Interviewer: A phenylalanine juts from a strand in the middle of this site, on the molybdopterin synthase sulfur carrier subunit of Symbiobacterium thermophilum.

The target is: MVVKLFGNLRLHGGGSRVEVDLGEGRTVADLLDRLFALHPALRPHVVTPEGDALLPHVNIMLNGRLIRDLQGLQTPVSEQDSVAIFPPSAGG

The starting minibinder, 75 residues long, is: HWTPAERERRQRDYDMFAALFERTARAIRVVERLLAEGAGPLERALRDELDALRDMYETLKQRLRNEAEAARRQQ

How do they meet?

Designer: Two binder helices cover that residue, the target's Phe86, along with its Phe6, Met61 and Leu66, with salt bridges around the edge. Every structure and effect on binding here is a computed prediction, not a measurement.

Interviewer: Binder Leu20 and Leu60 both rest on target Phe86, and Leu20 also meets Ala90. True or false: Leu20Gln with Leu60Arg would cost some binding.

Designer: True, the predicted loss is large, and the starting design stays. The variant cannot be placed reliably on the target. Polar or charged groups probably suit this hydrophobic patch poorly, though neither edit can be blamed alone.

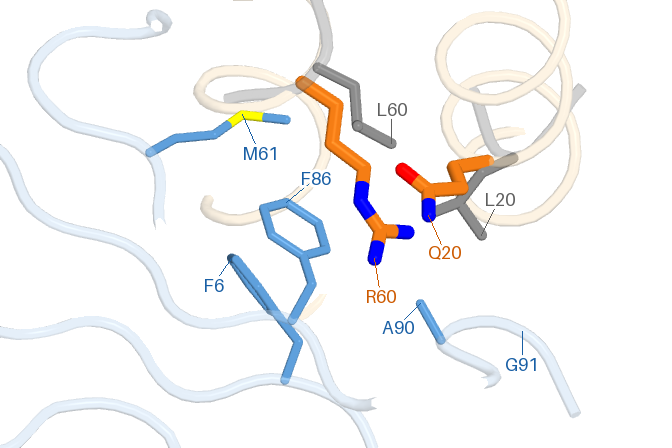
Leu20Gln and Leu60Arg laid onto the earlier pose near target Phe86 and Ala90, with old side chains gray, new ones orange and target residues blue. Dashes in these pictures mark polar contacts in a single prediction; the description keeps to bonds found in a majority of the models.

Interviewer: Binder Thr59 touches target Phe86, while Ala68 has no lasting contact. Say we engineer in Thr59Val and Ala68Glu. Gain, loss, or no real change?

Designer: A predicted gain, and both edits enter the running best. Val59 reaches target Ala84 as well as Phe86, and Glu68 finds no steady partner. Trading a hydroxyl for a methyl may suit this nonpolar surface, but the edits come together.

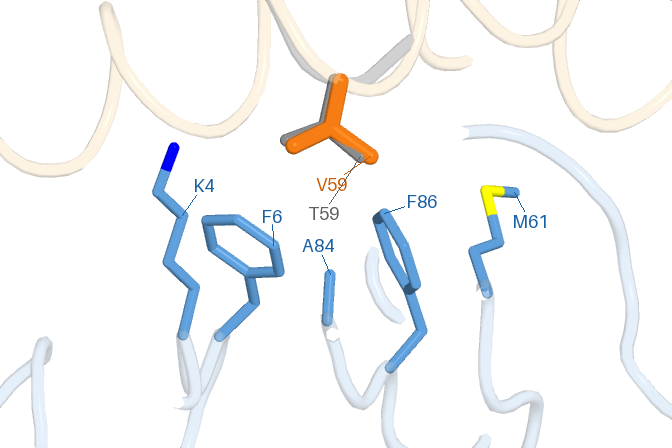
Thr59Val beside target Ala84 and Phe86.

Interviewer: Binder Arg63 lies against target Met61, Gly64 and Leu66 and forms a salt bridge with Asp69. Assess whether Arg63Tyr damages binding.

Designer: It doesn't; predicted binding improves, and the edit is carried forward. Tyr63 gives up the bridge but keeps the packing, while binder Phe17 gains target Phe86 and binder Val59 gains target Met61. The ring plausibly seats both helices more snugly.

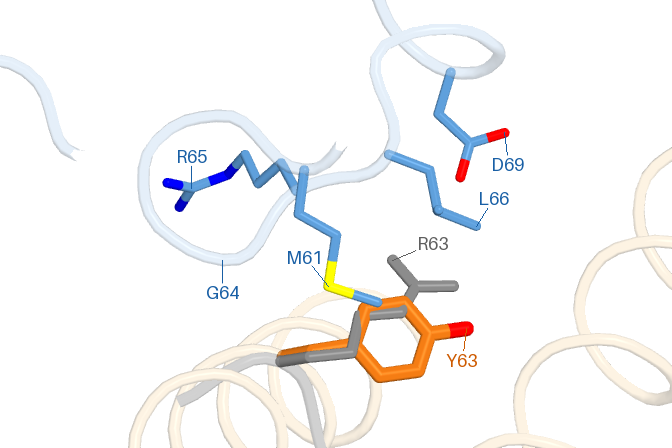
Arg63Tyr among target Met61, Gly64, Leu66 and Asp69.

Interviewer: Binder Glu49 forms a salt bridge with target Arg10, and Tyr63 packs as you describe. Does binding get worse or better with Glu49Gln and Tyr63Phe?

Designer: Most likely neither, by prediction, so the running best stands. Gln49 hydrogen-bonds to that arginine, and Phe63 covers the same residues as tyrosine. Both the charge and the hydroxyl look dispensable.

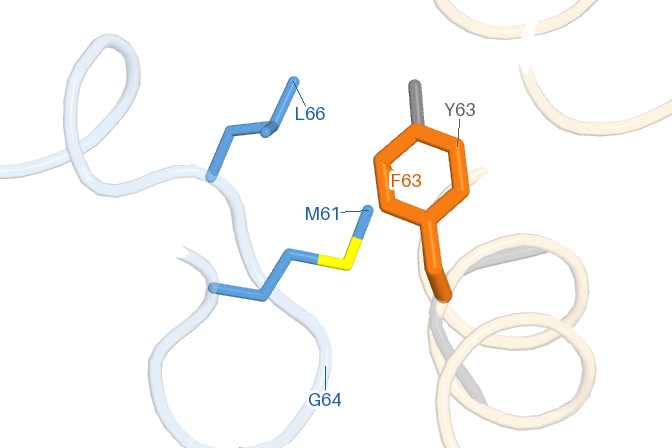
Tyr63Phe against target Met61, Gly64 and Leu66.

Interviewer: Binder Asn66 hydrogen-bonds to the backbone of target Asn63 and Gly64 and leans on Arg65. True or false: Asn66Val would cost some binding.

Designer: False; predicted binding is retained, though the edit isn't kept. Valine loses the hydrogen bonds but still meets target Arg65, and binder Gln62 picks up target Asn63. Those bonds may be worth little where water can replace them.

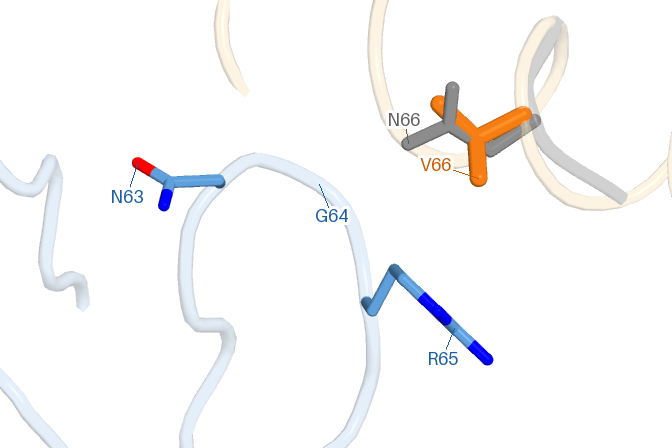
Asn66Val by target Asn63, Gly64 and Arg65.

Interviewer: The binder's own Arg10 packs and pairs with target Asp69, and its Leu20 sits on target Phe86 and Ala90. Say we introduce Arg10Asn and Leu20Ile. Gain, loss, or no real change?

Designer: A predicted loss, so both are dropped. Asn10 only grazes target Arg68 and Asp69, while Ile20 leaves Phe86 and just brushes Ala90. Either the missing bridge or the thinner packing could be responsible.

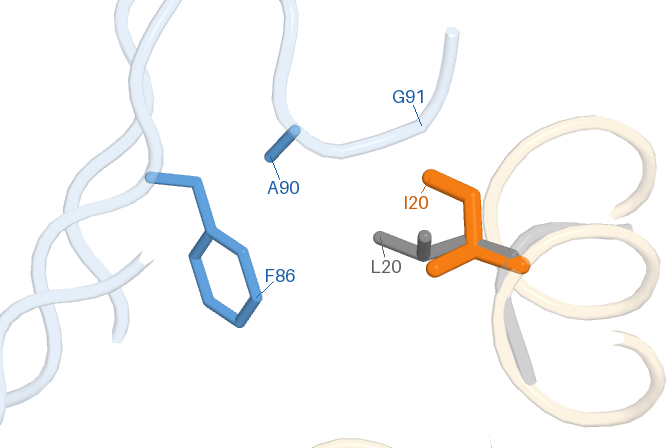
Leu20Ile near target Phe86, Ala90 and Gly91.

Interviewer: Back to binder Glu49, the partner of target Arg10. Assess whether Glu49Asp damages binding.

Designer: It doesn't; modelled binding is stable, and the running best is unchanged. The shorter acid still makes the salt bridge, perhaps because the long arginine can adjust.

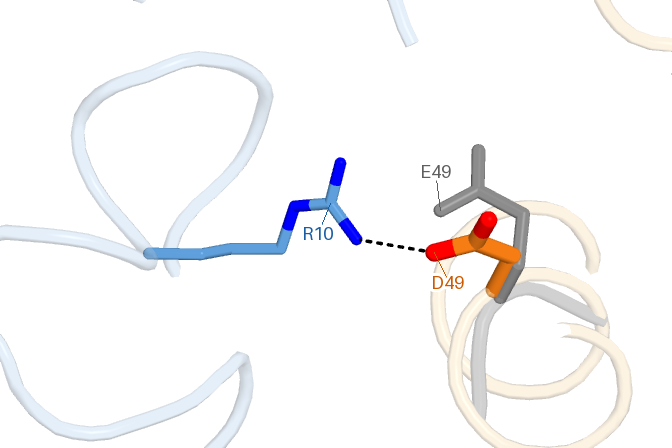
Glu49Asp opposite target Arg10.

Interviewer: Can you tell me whether binding gets worse or better with Arg10Asn alone, where the binder pairs with target Asp69?

Designer: Worse, the prediction says, and the variant is set aside. Again asparagine hardly reaches target Arg68 and Asp69. This edit hurts without Leu20Ile, which suggests that arginine's reach and positive charge matter here.

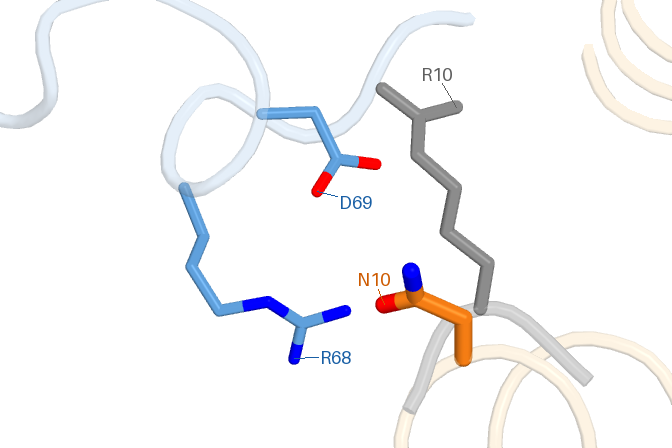
Arg10Asn near target Arg68 and Asp69.

Interviewer: Binder Arg23 only skims target Gly91. True or false: Arg23Leu would cost some binding.

Designer: False; binding is expected to hold, and the running best stays. Leucine has no stable contact, so this position probably lies too far out to contribute much.

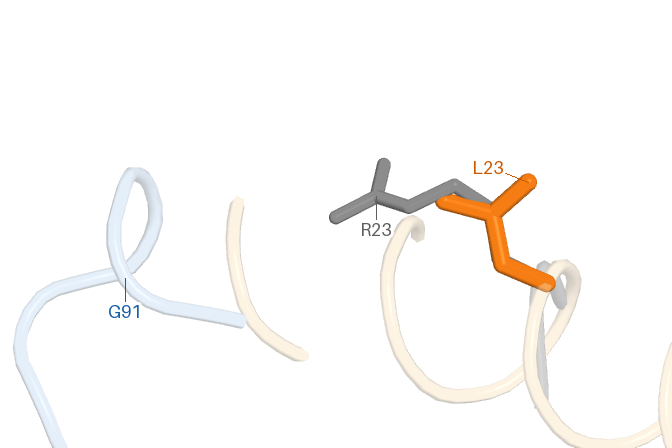
Arg23Leu near target Gly91.

Interviewer: Binder Asp51 has no regular partner, while Met56 lies on target Phe6 and Phe86. Say we make Asp51Ser and Met56Gln. Gain, loss, or no real change?

Designer: No real change is predicted, and neither is kept. Ser51 stays free, and Gln56 touches both rings, perhaps because it is about as long as methionine. Binder Val59 gains target Phe6, while binder Leu20 loses target Ala90.

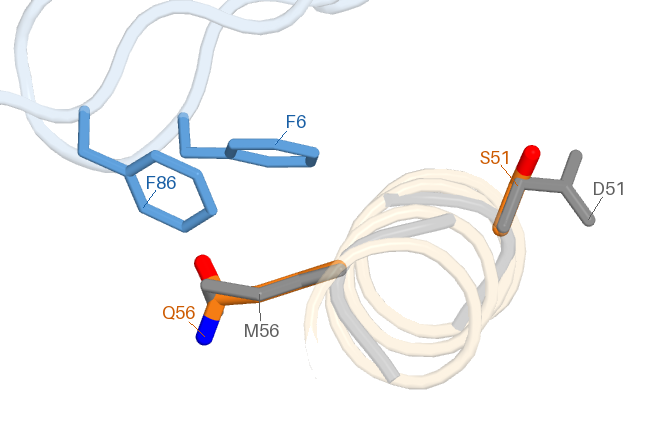
Met56Gln and Asp51Ser with target Phe6 and Phe86.

Interviewer: Binder Leu60 presses against target Phe86. Assess whether Leu60Phe damages binding.

Designer: It does; predicted binding suffers, so leucine stays. The new ring meets target Phe86, but binder Phe17 and Leu20 both lose it, and binder Arg9 stops packing against target Arg68. The extra bulk seems to crowd out its neighbours.

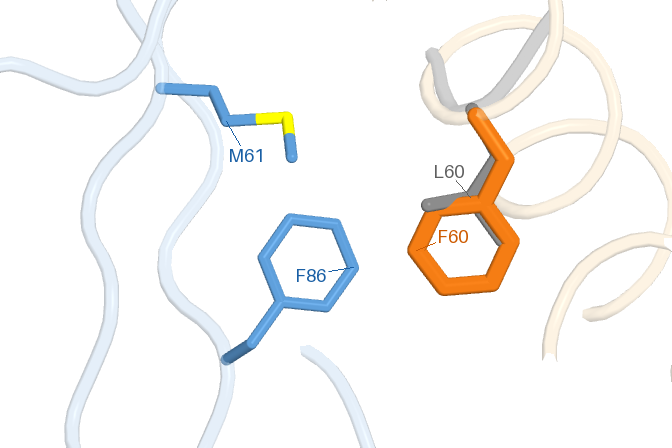
Leu60Phe beside target Met61 and Phe86.

Interviewer: Binder Arg23 grazes target Gly91, and binder Glu49 pairs with target Arg10. Is binding worse or better with Arg23Asp and Glu49Asp together?

Designer: Most likely neither, as modelled, so nothing carries forward. Asp49 keeps the bridge, and Asp23 has no steady contact, which may be why reversing its charge is tolerated.

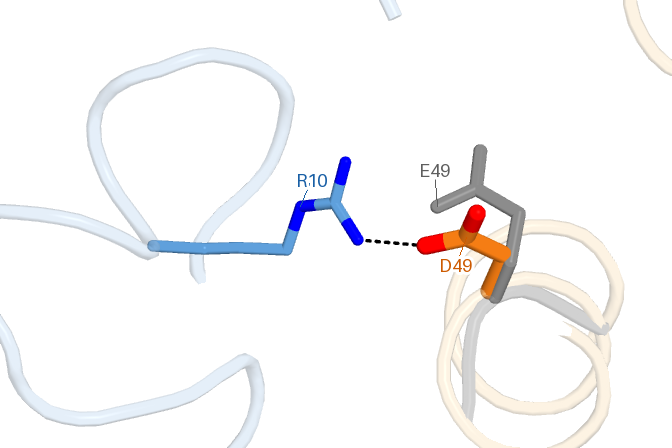
Glu49Asp with target Arg10.

Interviewer: Binder Arg9 and Arg10 both form salt bridges with target Asp69, and Arg9 also lies along target Arg68. True or false: Arg9Lys with Arg10Glu would cost some binding.

Designer: True, predicted binding falls sharply, and both arginines stay. Lys9 remains beside the positive target Arg68 without a bridge, and Glu10 loses steady contact. Losing both bridges, with an acid that Asp69 may repel, is the likely cause.

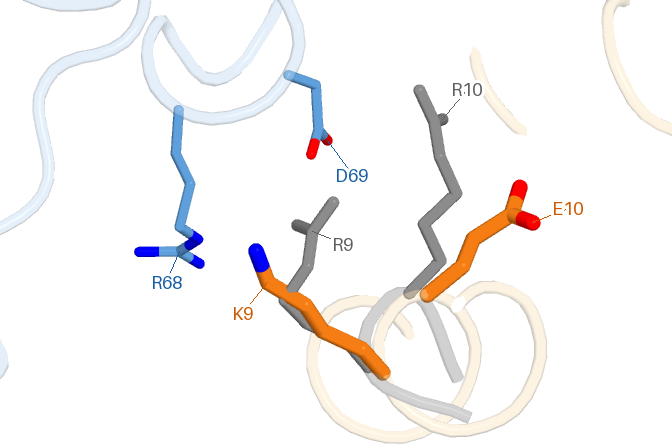
Arg9Lys and Arg10Glu near target Arg68 and Asp69.

Interviewer: Binder Met16 brushes target Asn59, and binder Val59 touches target Met61, Ala84 and Phe86. Say we build in Met16Tyr and Val59Thr. Gain, loss, or no real change?

Designer: No real change in computed binding, so the running best holds. Tyr16 skims target Ser89 and Ala90, and Thr59 keeps only Phe86. The contacts don't explain why that lost packing is tolerated, and valine's share in the earlier gain remains uncertain.

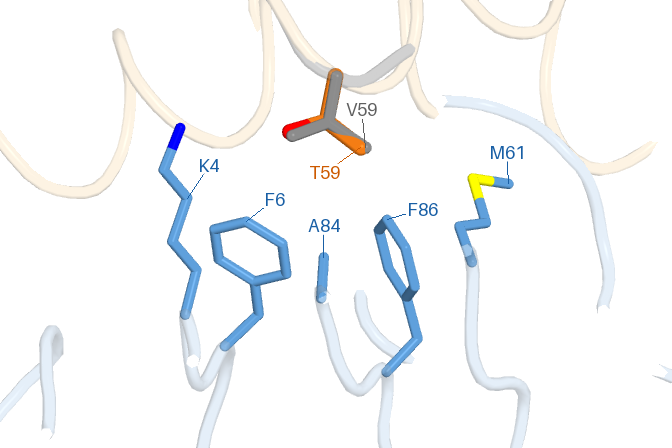
Val59Thr over target Met61, Ala84 and Phe86.

Interviewer: Binder Glu49 bridges to target Arg10, and binder Asn66 engages the target loop from Asn63 to Arg65. Assess whether Glu49Gln with Asn66Gln damages binding.

Designer: It doesn't; predicted binding is steady, and neither edit is adopted. Gln49 hydrogen-bonds to target Arg10, and Gln66 keeps the backbone bonds while leaving Arg65. Both positions seem forgiving.

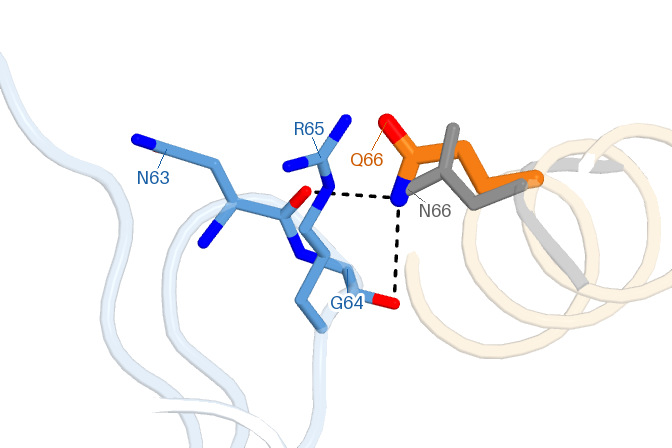
Asn66Gln by target Asn63, Gly64 and Arg65.

Interviewer: Binder Leu20 contacts target Phe86 and Ala90. Can you tell me whether binding gets worse or better with Leu20Lys?

Designer: Most likely neither, by prediction, and leucine remains. Lysine loses target Ala90 but still lies on Phe86 and hydrogen-bonds to Ser89. Its carbon chain probably stands in for leucine. That hints that Leu60Arg is the larger problem when paired with Leu20Gln, though glutamine isn't tested alone.

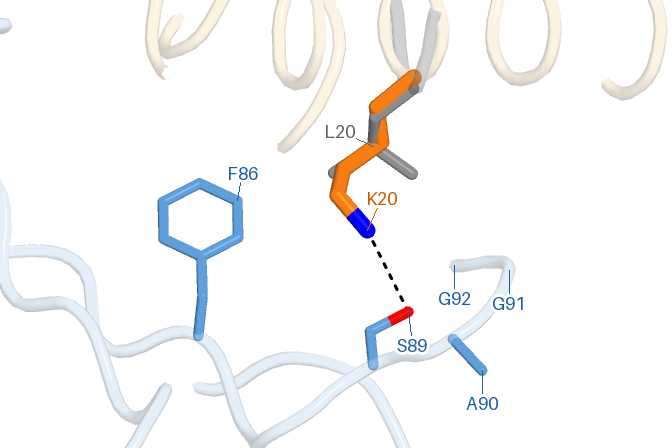
Leu20Lys among target Phe86, Ser89 and Ala90.

Interviewer: Which design comes out best overall?

Designer: The one carrying Thr59Val, Arg63Tyr and Ala68Glu. It is predicted to bind far better than the start, with a confidently modelled interface.

Its sequence is: HWTPAERERRQRDYDMFAALFERTARAIRVVERLLAEGAGPLERALRDELDALRDMYEVLKQYLRNEEEAARRQQ

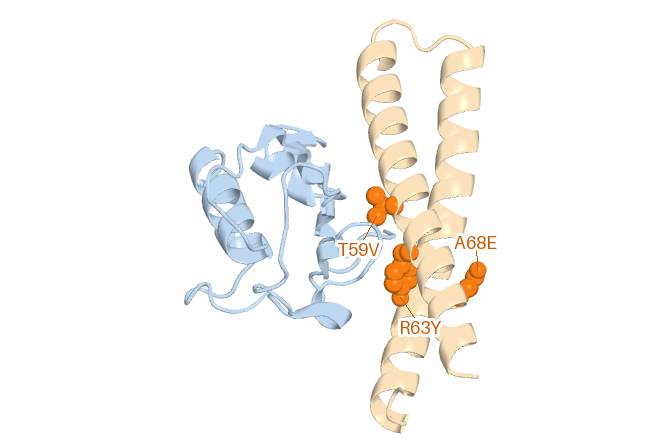
The final complex, with the target pale blue, the binder pale orange and side chains that differ from the start as orange spheres.

Interviewer: What does this target want from a binder?

Designer: The predictions favor close, mostly nonpolar packing over target Phe86, Phe6, Met61 and Leu66, supplied by binder Phe17, Leu20, Met56, Val59, Leu60 and Tyr63. An aromatic ring at 63 is the clearest gain, and leucine fares best of the residues tried at 60. Positions 20 and 56 accept lysine and glutamine respectively, which keep the packing on Phe86.

At the rim, they favor arginine at binder position 10, paired with target Asp69 alongside binder Arg9. Binder Asp13 and Asp55 bridge to target Arg68 and Arg17 respectively, but like Phe17 they are untested. Binder positions 23, 49 and 66 tolerate the changes tried. Avoid a short neutral or acidic side chain at 10, extra bulk at 60, and making 20 and 60 polar together.